User: The target is a cobalamin B12-binding domain-containing protein from Streptosporangiaceae.

Target sequence: MGRELSGPRAVVSTTASDSHTWNLVFLQLLLEEYGFNVRNLGACVPVDELVSGCLSERPRLLVLSTVNGHGFIEAPEYIRRIRQCAELRGLPVVIGGNLNVNGEVPEKDVRTLLRLGFDGVFVTADSVQEFRCFLARSGTAAAG

Starting minibinder: GEGDVDAIVDATVAAVEKVIRERPDITERELLRVLYRAVLAAADRAGAVLGGNDRLYQLFITKLNERFDELLRDWRRSQQ

Predicted structure:
């Protein structure tokens, strides 16, 4: 996009198996509403490409979008790789969308993702409101 | 149930399609903002109608995204 943006950098991305693009656009517009300067990495982003993008962009927030139901299967490798990178260790990372192909959201899966290092998991019927609350709190931290 | 998910998704897509028909000069940036507002409204309705059922909400997210990806693809093709 040729739009001039100011504000803290956020990166929005899918995982490697997810080709959905609209949720990325939705997240970008939502993040911009909260003052973020968004770099949208697009669909079907392999973990190496995501890590490289985060190292290049130096974001204050990473948002992973998963809509195809593979989020729980793929997310552990993504967060592991980010947390292993010293330059990205403190990066706030959240994930949202559809974690499982059957549409279930077991509490243990959410707890597992949080234990692996995600700072937020937004996969419930209240997730848009919860994510907005997270952004309101994190906007101060992201700006600092 | 799943019929409620389909009803919300169908109504949301129909509302966007109506805007496209009424605004043949709409730009892509304007259309994306229309879609954004439509998703916020659809999410509010889904919260009320689906009764906090997370599985149905996940299905709603998936179906809405698929329909919007198709709609954008078709709209872009029509601009050629």
């Amino acid at each position: 996009m040729g739009r001039e943006l100011s504000g803290p950098r956020a990166v929005v991305s899918t995982t490697a198996s997810d080709s959905h693009t609209w949720n990325l656009v939705f997240l970008q517009l939502l993040l911009e509403e909260y003052g973020f300067n968004v770099r949208n990495l697009g669909a079907c982003v392999p973990v190496d490409e995501l890590v490289s993008g985060c190292l290049s962009e130096r974001p204050r927030l990473l948002v992973l979008s998963t809509v195809n139901g593979h989020g729980f299967i793929e997310a552990p490798e993504y967060i592991r790789r980010i947390r292993q990178c010293a330059e990205l260790r403190g990066l706030p990372v959240v994930i949202g969308g559809n974690l499982n192909v059957n549409g279930e959201v077991p509490e243990k899966d959410v707890r597992t993702l949080l234990r692996l290092g995600f700072d937020g998991v937004f996969v419930t019927a209240d997730s848009v409101q919860e994510f907005r609350c997270f952004l309101a709190r994190s906007g101060t931290a992201a700006a600092g | 149930g799943e019929g409620d998910v389909d009803a919300i998704v169908d109504a949301t897509v129909a509302a966007v399609e109506k805007v496209i028909r009424e605004r043949p000069d709409i730009t892509e940036r304007e259309l994306l903002r229309v879609l954004y507002r439509a998703v916020l409204a659809a999410a509010d309705r889904a919260g009320a109608v689906l009764g906090g059922n997370d599985r149905l909400y996940q299905l709603f997210i998936t179906k809405l995204n698929e329909r919007f990806d198709e709609l954008l693809r078709d709209w872009r093709r029509s601009q050629q």

All structures and binding effects here are computed predictions, not measurements. What does the binder mutation L35M do?

Expert: The L35M mutant is expected to be a much stronger binder, and it becomes the parent. In binder helix 2, leucine and methionine both rest against target W22, though the flexible methionine may fit the ring better. Elsewhere, binder R37 gains a salt bridge to target E33, and binder Q58 gains a backbone hydrogen bond to target N98.

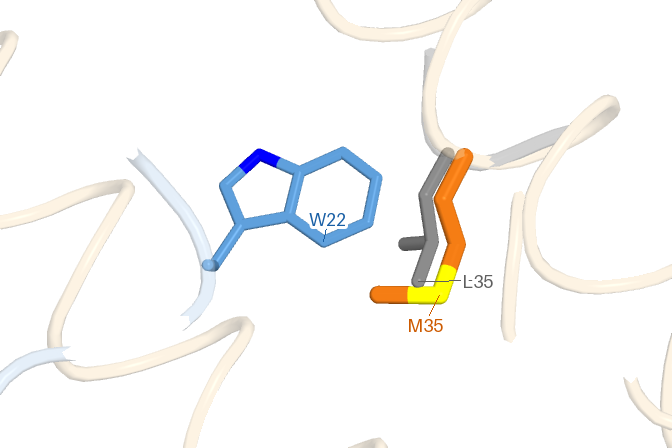
L35M beside target W22, with the old side chain gray, the new one orange and the target blue. Dashes in these pictures mark polar contacts in a single prediction; the discussion ignores those that don't recur across predictions.

User: What about M35F with Y36K?

Expert: This pair is expected to make a much weaker binder, so the parent stays. Binder Y36, in helix 2, lies against target F26, L29, L30 and E33 and hydrogen-bonds to E33. The mutant cannot be placed reliably on the target. Lysine may suit that largely hydrophobic patch poorly, or phenylalanine may crowd target W22, but their effects cannot be separated.

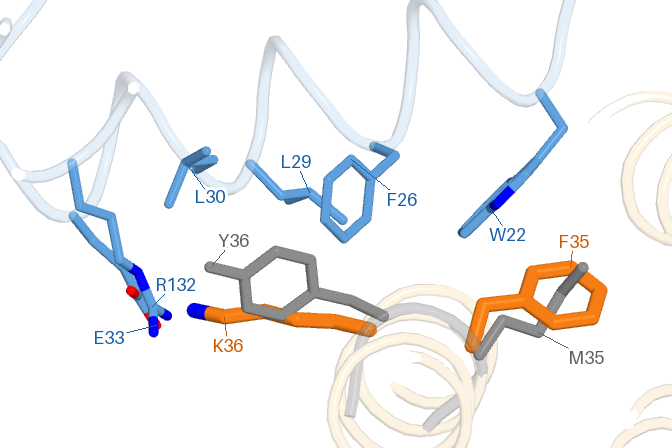
M35F and Y36K laid onto the parent's pose, near target W22, F26, L29 and E33.

User: How does D54L fare?

Expert: D54L is expected to be a weaker binder and is dropped. In binder helix 3, D54 touches target V105 and T124 and hydrogen-bonds to the backbone of A125. Leucine keeps only the T124 contact, and binder Q58 loses its backbone hydrogen bond to target N98, so the cost may partly lie in disturbing a neighbor.

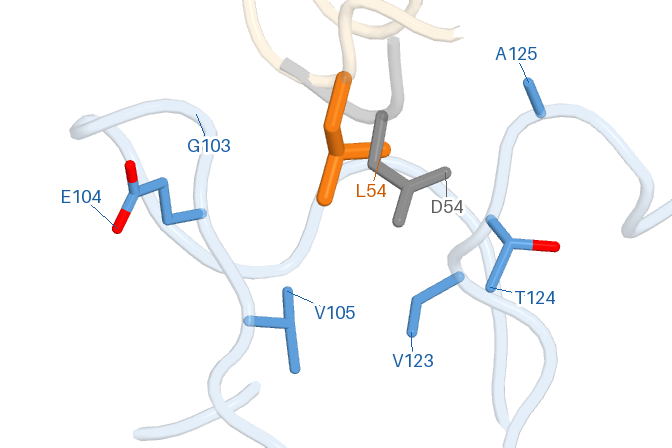
D54L near target V105, T124 and A125.

User: And Y36Q together with D69E?

Expert: A much weaker binder is expected, and neither mutation is kept. In the parent, binder D69 in helix 3 hydrogen-bonds to target T21 and the backbones of T21 and W22. The mutant has no dependable pose. Glutamate may be too long for that site, and glutamine lacks the aromatic surface of binder Y36; either could be responsible.

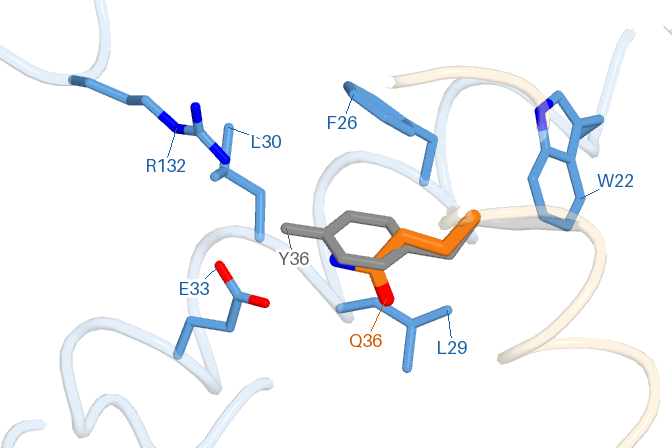
Y36Q superimposed on the parent's pose, near target F26, L29, L30 and E33.

User: What happens with Y36I alone?

Expert: Y36I is expected to be a much weaker binder than the parent. Isoleucine still meets target F26 and L29 but loses L30 and E33, including the hydrogen bond. Binder D69 gains contact with target W22, while binder D54 leaves target V105. Hydrophobicity alone seems insufficient here, with tyrosine's reach and hydroxyl probably contributing.

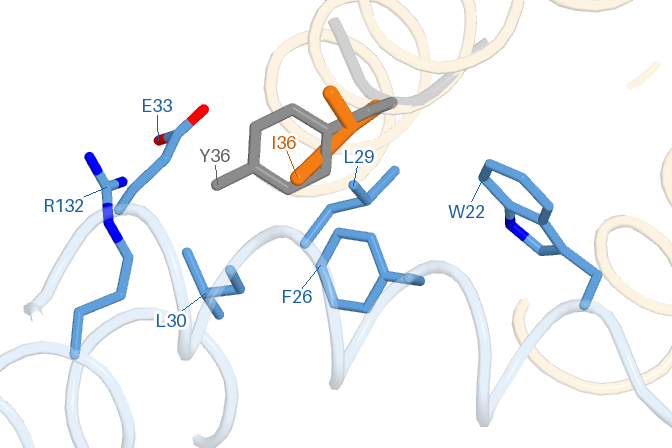
Y36I with target F26, L29, L30 and E33.

User: What does Y57R do?

Expert: It is expected to give a far weaker binder. Binder Y57, in helix 3, covers target T124 and A125, whereas arginine touches only A125. Binder D54 also stops resting on target V105 and T124, and binder R37 loses its salt bridge. The flat ring may help seat this part of the helix against the target loop.

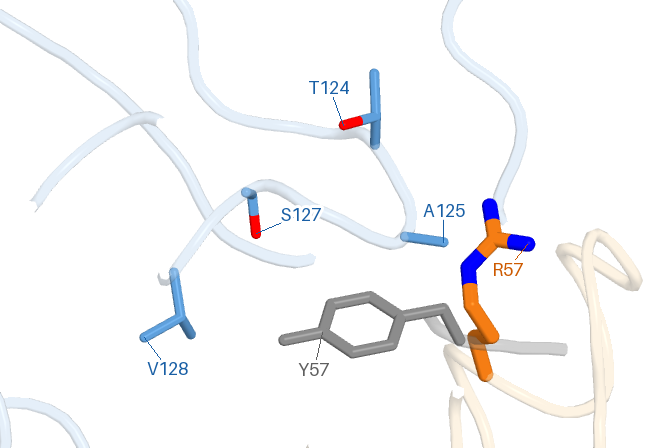
Y57R near target T124, A125, S127 and V128.

User: And G52N?

Expert: The G52N mutant is expected to be a weaker binder. This binder loop glycine only grazes target A125, and asparagine just brushes target D126, while binder R37 loses its salt bridge. Such marginal contacts explain little, though the loop may benefit from glycine's backbone freedom.

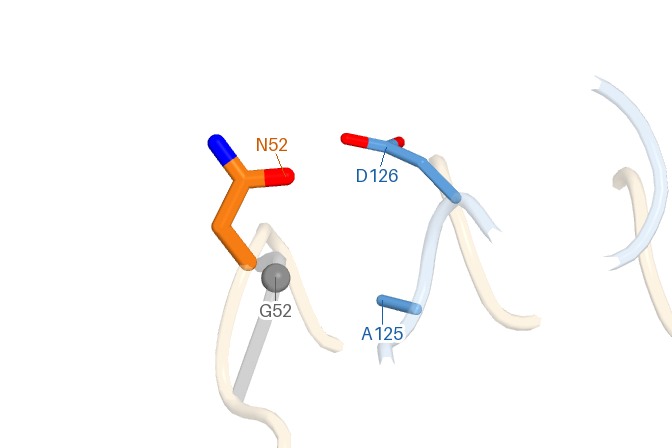
G52N beside target A125 and D126.

User: How about T62Q with N65W?

Expert: Together they are expected to make a weaker binder. Both sit in binder helix 3. T62 hydrogen-bonds to target N98 and the V67 backbone, whereas glutamine hardly reaches N98. Binder N65 nestles among target H20, W22, N23 and V67; tryptophan adds F26 but gives up H20 and a hydrogen bond to the N23 backbone. Binder D54, R55 and Q58 also lose contacts. Larger side chains may fit this polar stretch poorly, but neither mutation can be blamed alone.

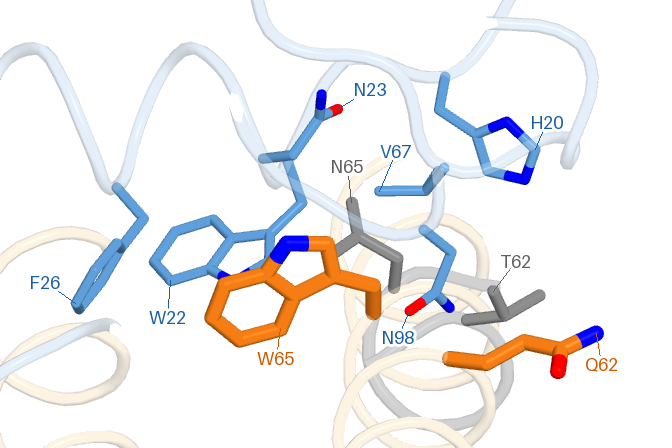
T62Q and N65W among target H20, W22, N23, F26, V67 and N98.

User: What of Y57I plus Q58E?

Expert: That mutant is expected to be a much weaker binder, and its placement is uncertain. In the parent, binder Q58 in helix 3 lies against target N98, G103 and V105 and hydrogen-bonds to the backbones of G97 and V123. Glutamate's charged side chain cannot donate hydrogen bonds as an amide does, and isoleucine removes the ring from target T124 and A125. Either change could matter.

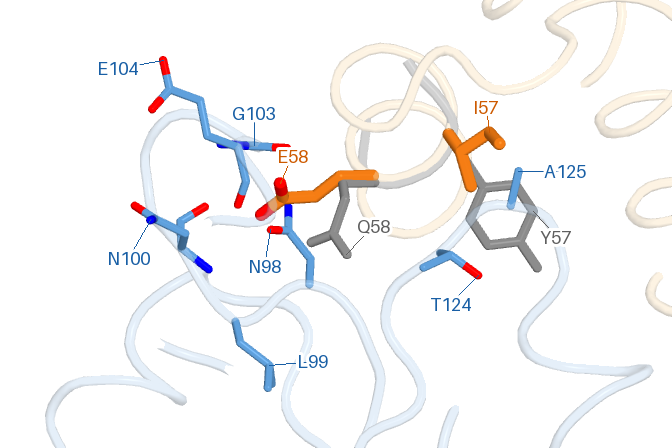
Y57I and Q58E laid onto the parent's pose, near target N98, G103, T124 and A125.

User: What does D54W give?

Expert: A much weaker binder is expected from D54W. Tryptophan trades aspartate's contacts for target N100, G103 and P106, and binder Q58 loses its hydrogen bonds to the target G97 and V123 backbones. The bulky ring seems to find room at the expense of the neighboring polar network.

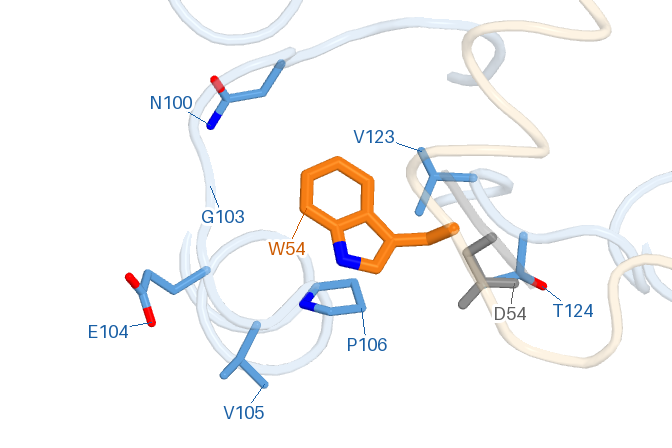
D54W near target N100, G103, V105, P106 and T124.

User: And D69N?

Expert: D69N is expected to be a much weaker binder. Asparagine keeps hydrogen bonds to target T21 and the W22 backbone but loses the one to the T21 backbone. Backbone hydrogen bonds also vanish between binder Q58 and target N98, and between binder T62 and target V67. A carboxylate accepts hydrogen bonds through both oxygens, which probably suits the backbone NH groups at the start of this target helix.

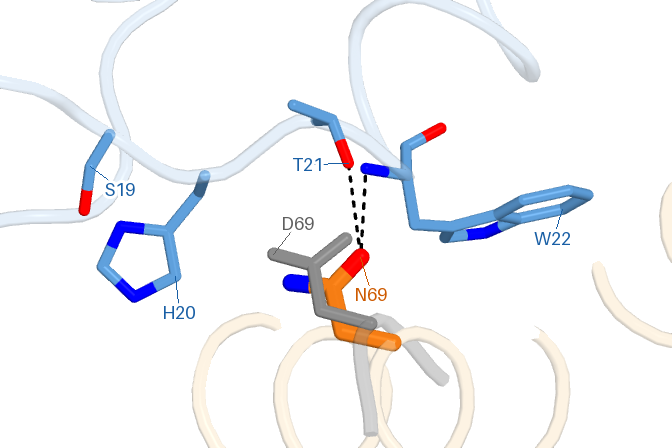
D69N with target S19, H20, T21 and W22.

User: How does D69V compare with the parent?

Expert: It is expected to be a far weaker binder, and no trustworthy pose emerges. Valine's side chain cannot hydrogen-bond, so it presumably leaves the polar groups of target T21 and W22 without a partner.

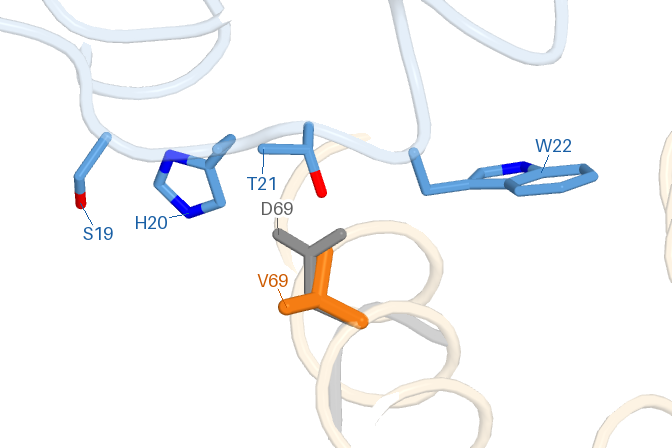
D69V overlaid on the parent's pose, beside target H20, T21 and W22.

User: What about Y36H with E66K?

Expert: This combination is expected to be a much weaker binder. Binder E66, in helix 3, only skims target H20 in the parent, and the mutant's pose is too uncertain to assign contacts. The smaller, more polar histidine may cover target F26, L29 and L30 poorly, but the charge reversal could also contribute.

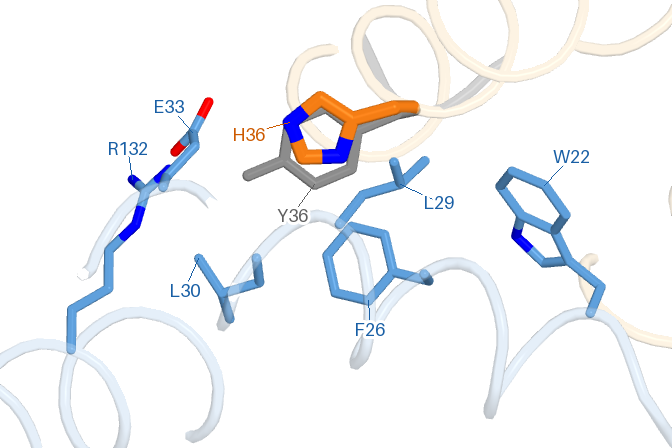
Y36H laid onto the parent's pose, near target F26, L29, L30 and E33.

User: What does D54P do?

Expert: D54P is expected to be about as strong a binder as the parent, which is retained. Proline touches target E104 in place of V105, T124 and A125. Binder R37 loses its salt bridge, binder R55 its contact with target G103, and binder Q58 its hydrogen bond to target G97. The contacts do not explain this tolerance, though proline often fits near the start of a helix. Aspartate's hydrogen bond thus appears dispensable.

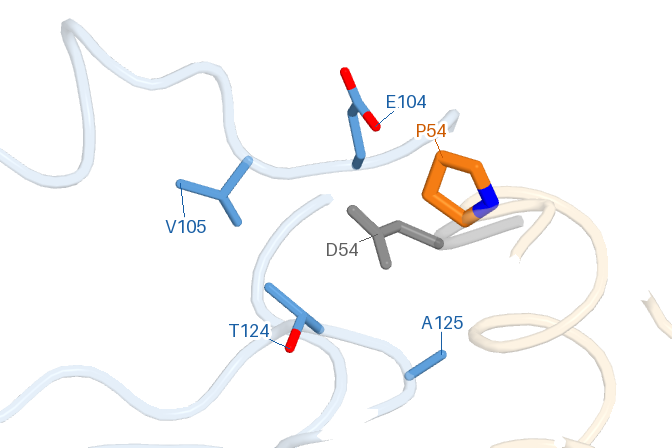
D54P near target E104, V105, T124 and A125.

User: And T62Y with D69Y?

Expert: The double mutant is expected to be a much weaker binder. Binder Y62 makes only glancing contact with target H20, V67 and N98, as does binder Y69 with target T21 and W22. The original hydrogen bonds at both positions disappear, and binder N65 no longer rests on target N23. The rings are probably too large for these sites, although their shares of the loss are unknown.

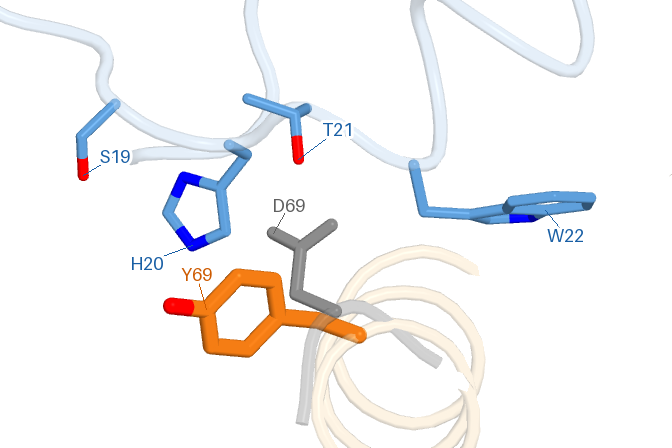
D69Y with target S19, H20, T21 and W22.

User: How do Y36R and I61M fare together?

Expert: They are expected to yield a much weaker binder. Arginine keeps target F26 and L29 and forms a salt bridge with E33, but loses L30, while binder R37 loses its own bridge to E33. In helix 3, binder I61 touches target V67, whereas methionine finds no lasting partner. Binder D54 and Q58 shed contacts too. The new charge pair apparently cannot offset the combined losses.

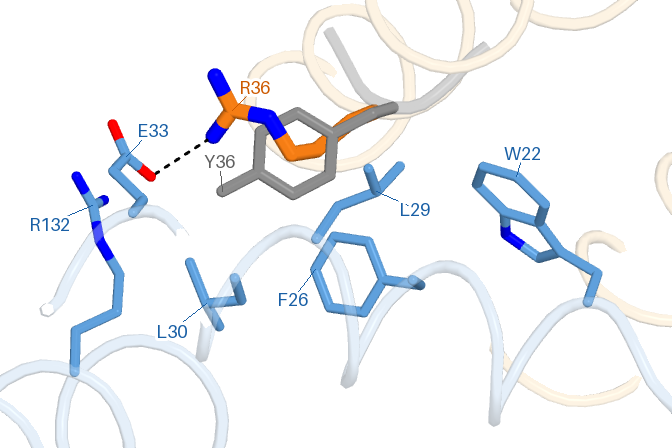
Y36R near target F26, L29, L30 and E33.

User: What about Q58N with R73A?

Expert: This mutant is expected to be a stronger binder, and it becomes the parent. Binder N58 retains contact with target N98 and G103, along with backbone hydrogen bonds involving N98 and V123. It bonds to the backbone of target G103 instead of G97 and no longer touches V105. Binder position 73, in helix 3, has no persistent target contact before or after, and binder R37 loses its salt bridge. The shorter amide may fit these target loops better, but its effect is not isolated from R73A.

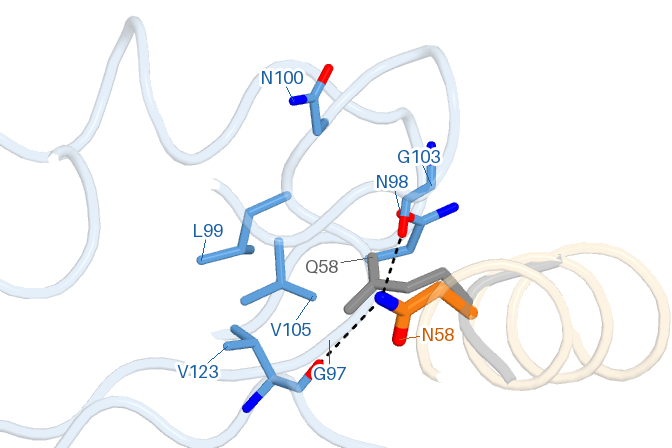
Q58N among target G97, N98, G103, V105 and V123.

User: Which design ranks highest overall?

Expert: The one carrying L35M, Q58N and R73A, which is expected to be a much stronger binder than the start and has a confidently predicted interface.

Its sequence: GEGDVDAIVDATVAAVEKVIRERPDITERELLRVMYRAVLAAADRAGAVLGGNDRLYNLFITKLNERFDELLADWRRSQQ

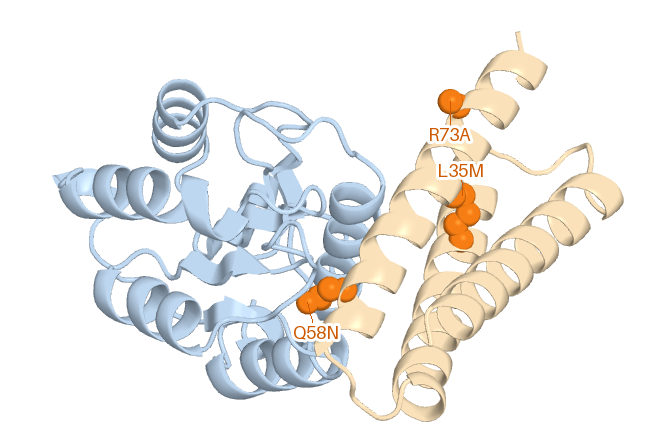
The final complex, with the target pale blue, the binder pale orange and the side chains that differ from the start as orange spheres.

User: What does this target want from a binder?

Expert: The predictions favor a hydrophobic face against the target helix bearing W22, V25, F26, L29 and L30, supplied by binder L32, M35, Y36, V39, L40 and F68. Methionine is preferred to leucine at 35. Position 36 favors tyrosine, which combines broad packing with a hydrogen bond to target E33; every mutant replacing it ranks far lower, although only Y36I tests it alone.

Along binder helix 3, the predictions favor compact polar side chains that hydrogen-bond to the target, often to its backbone: an amide at 58 (asparagine, paired with A73, ranks highest), T62, N65 and especially D69. Binder Y57 adds aromatic packing at target A125, and binder I61 meets target V67. Binder position 54 accepts aspartate or proline, and glycine is preferred to asparagine at 52. The salt bridge from binder R37 appears optional.

The predictions argue against leucine or tryptophan at 54, arginine at 57, enlarging 62 and 65 together, and replacing D69, even with the similarly shaped asparagine.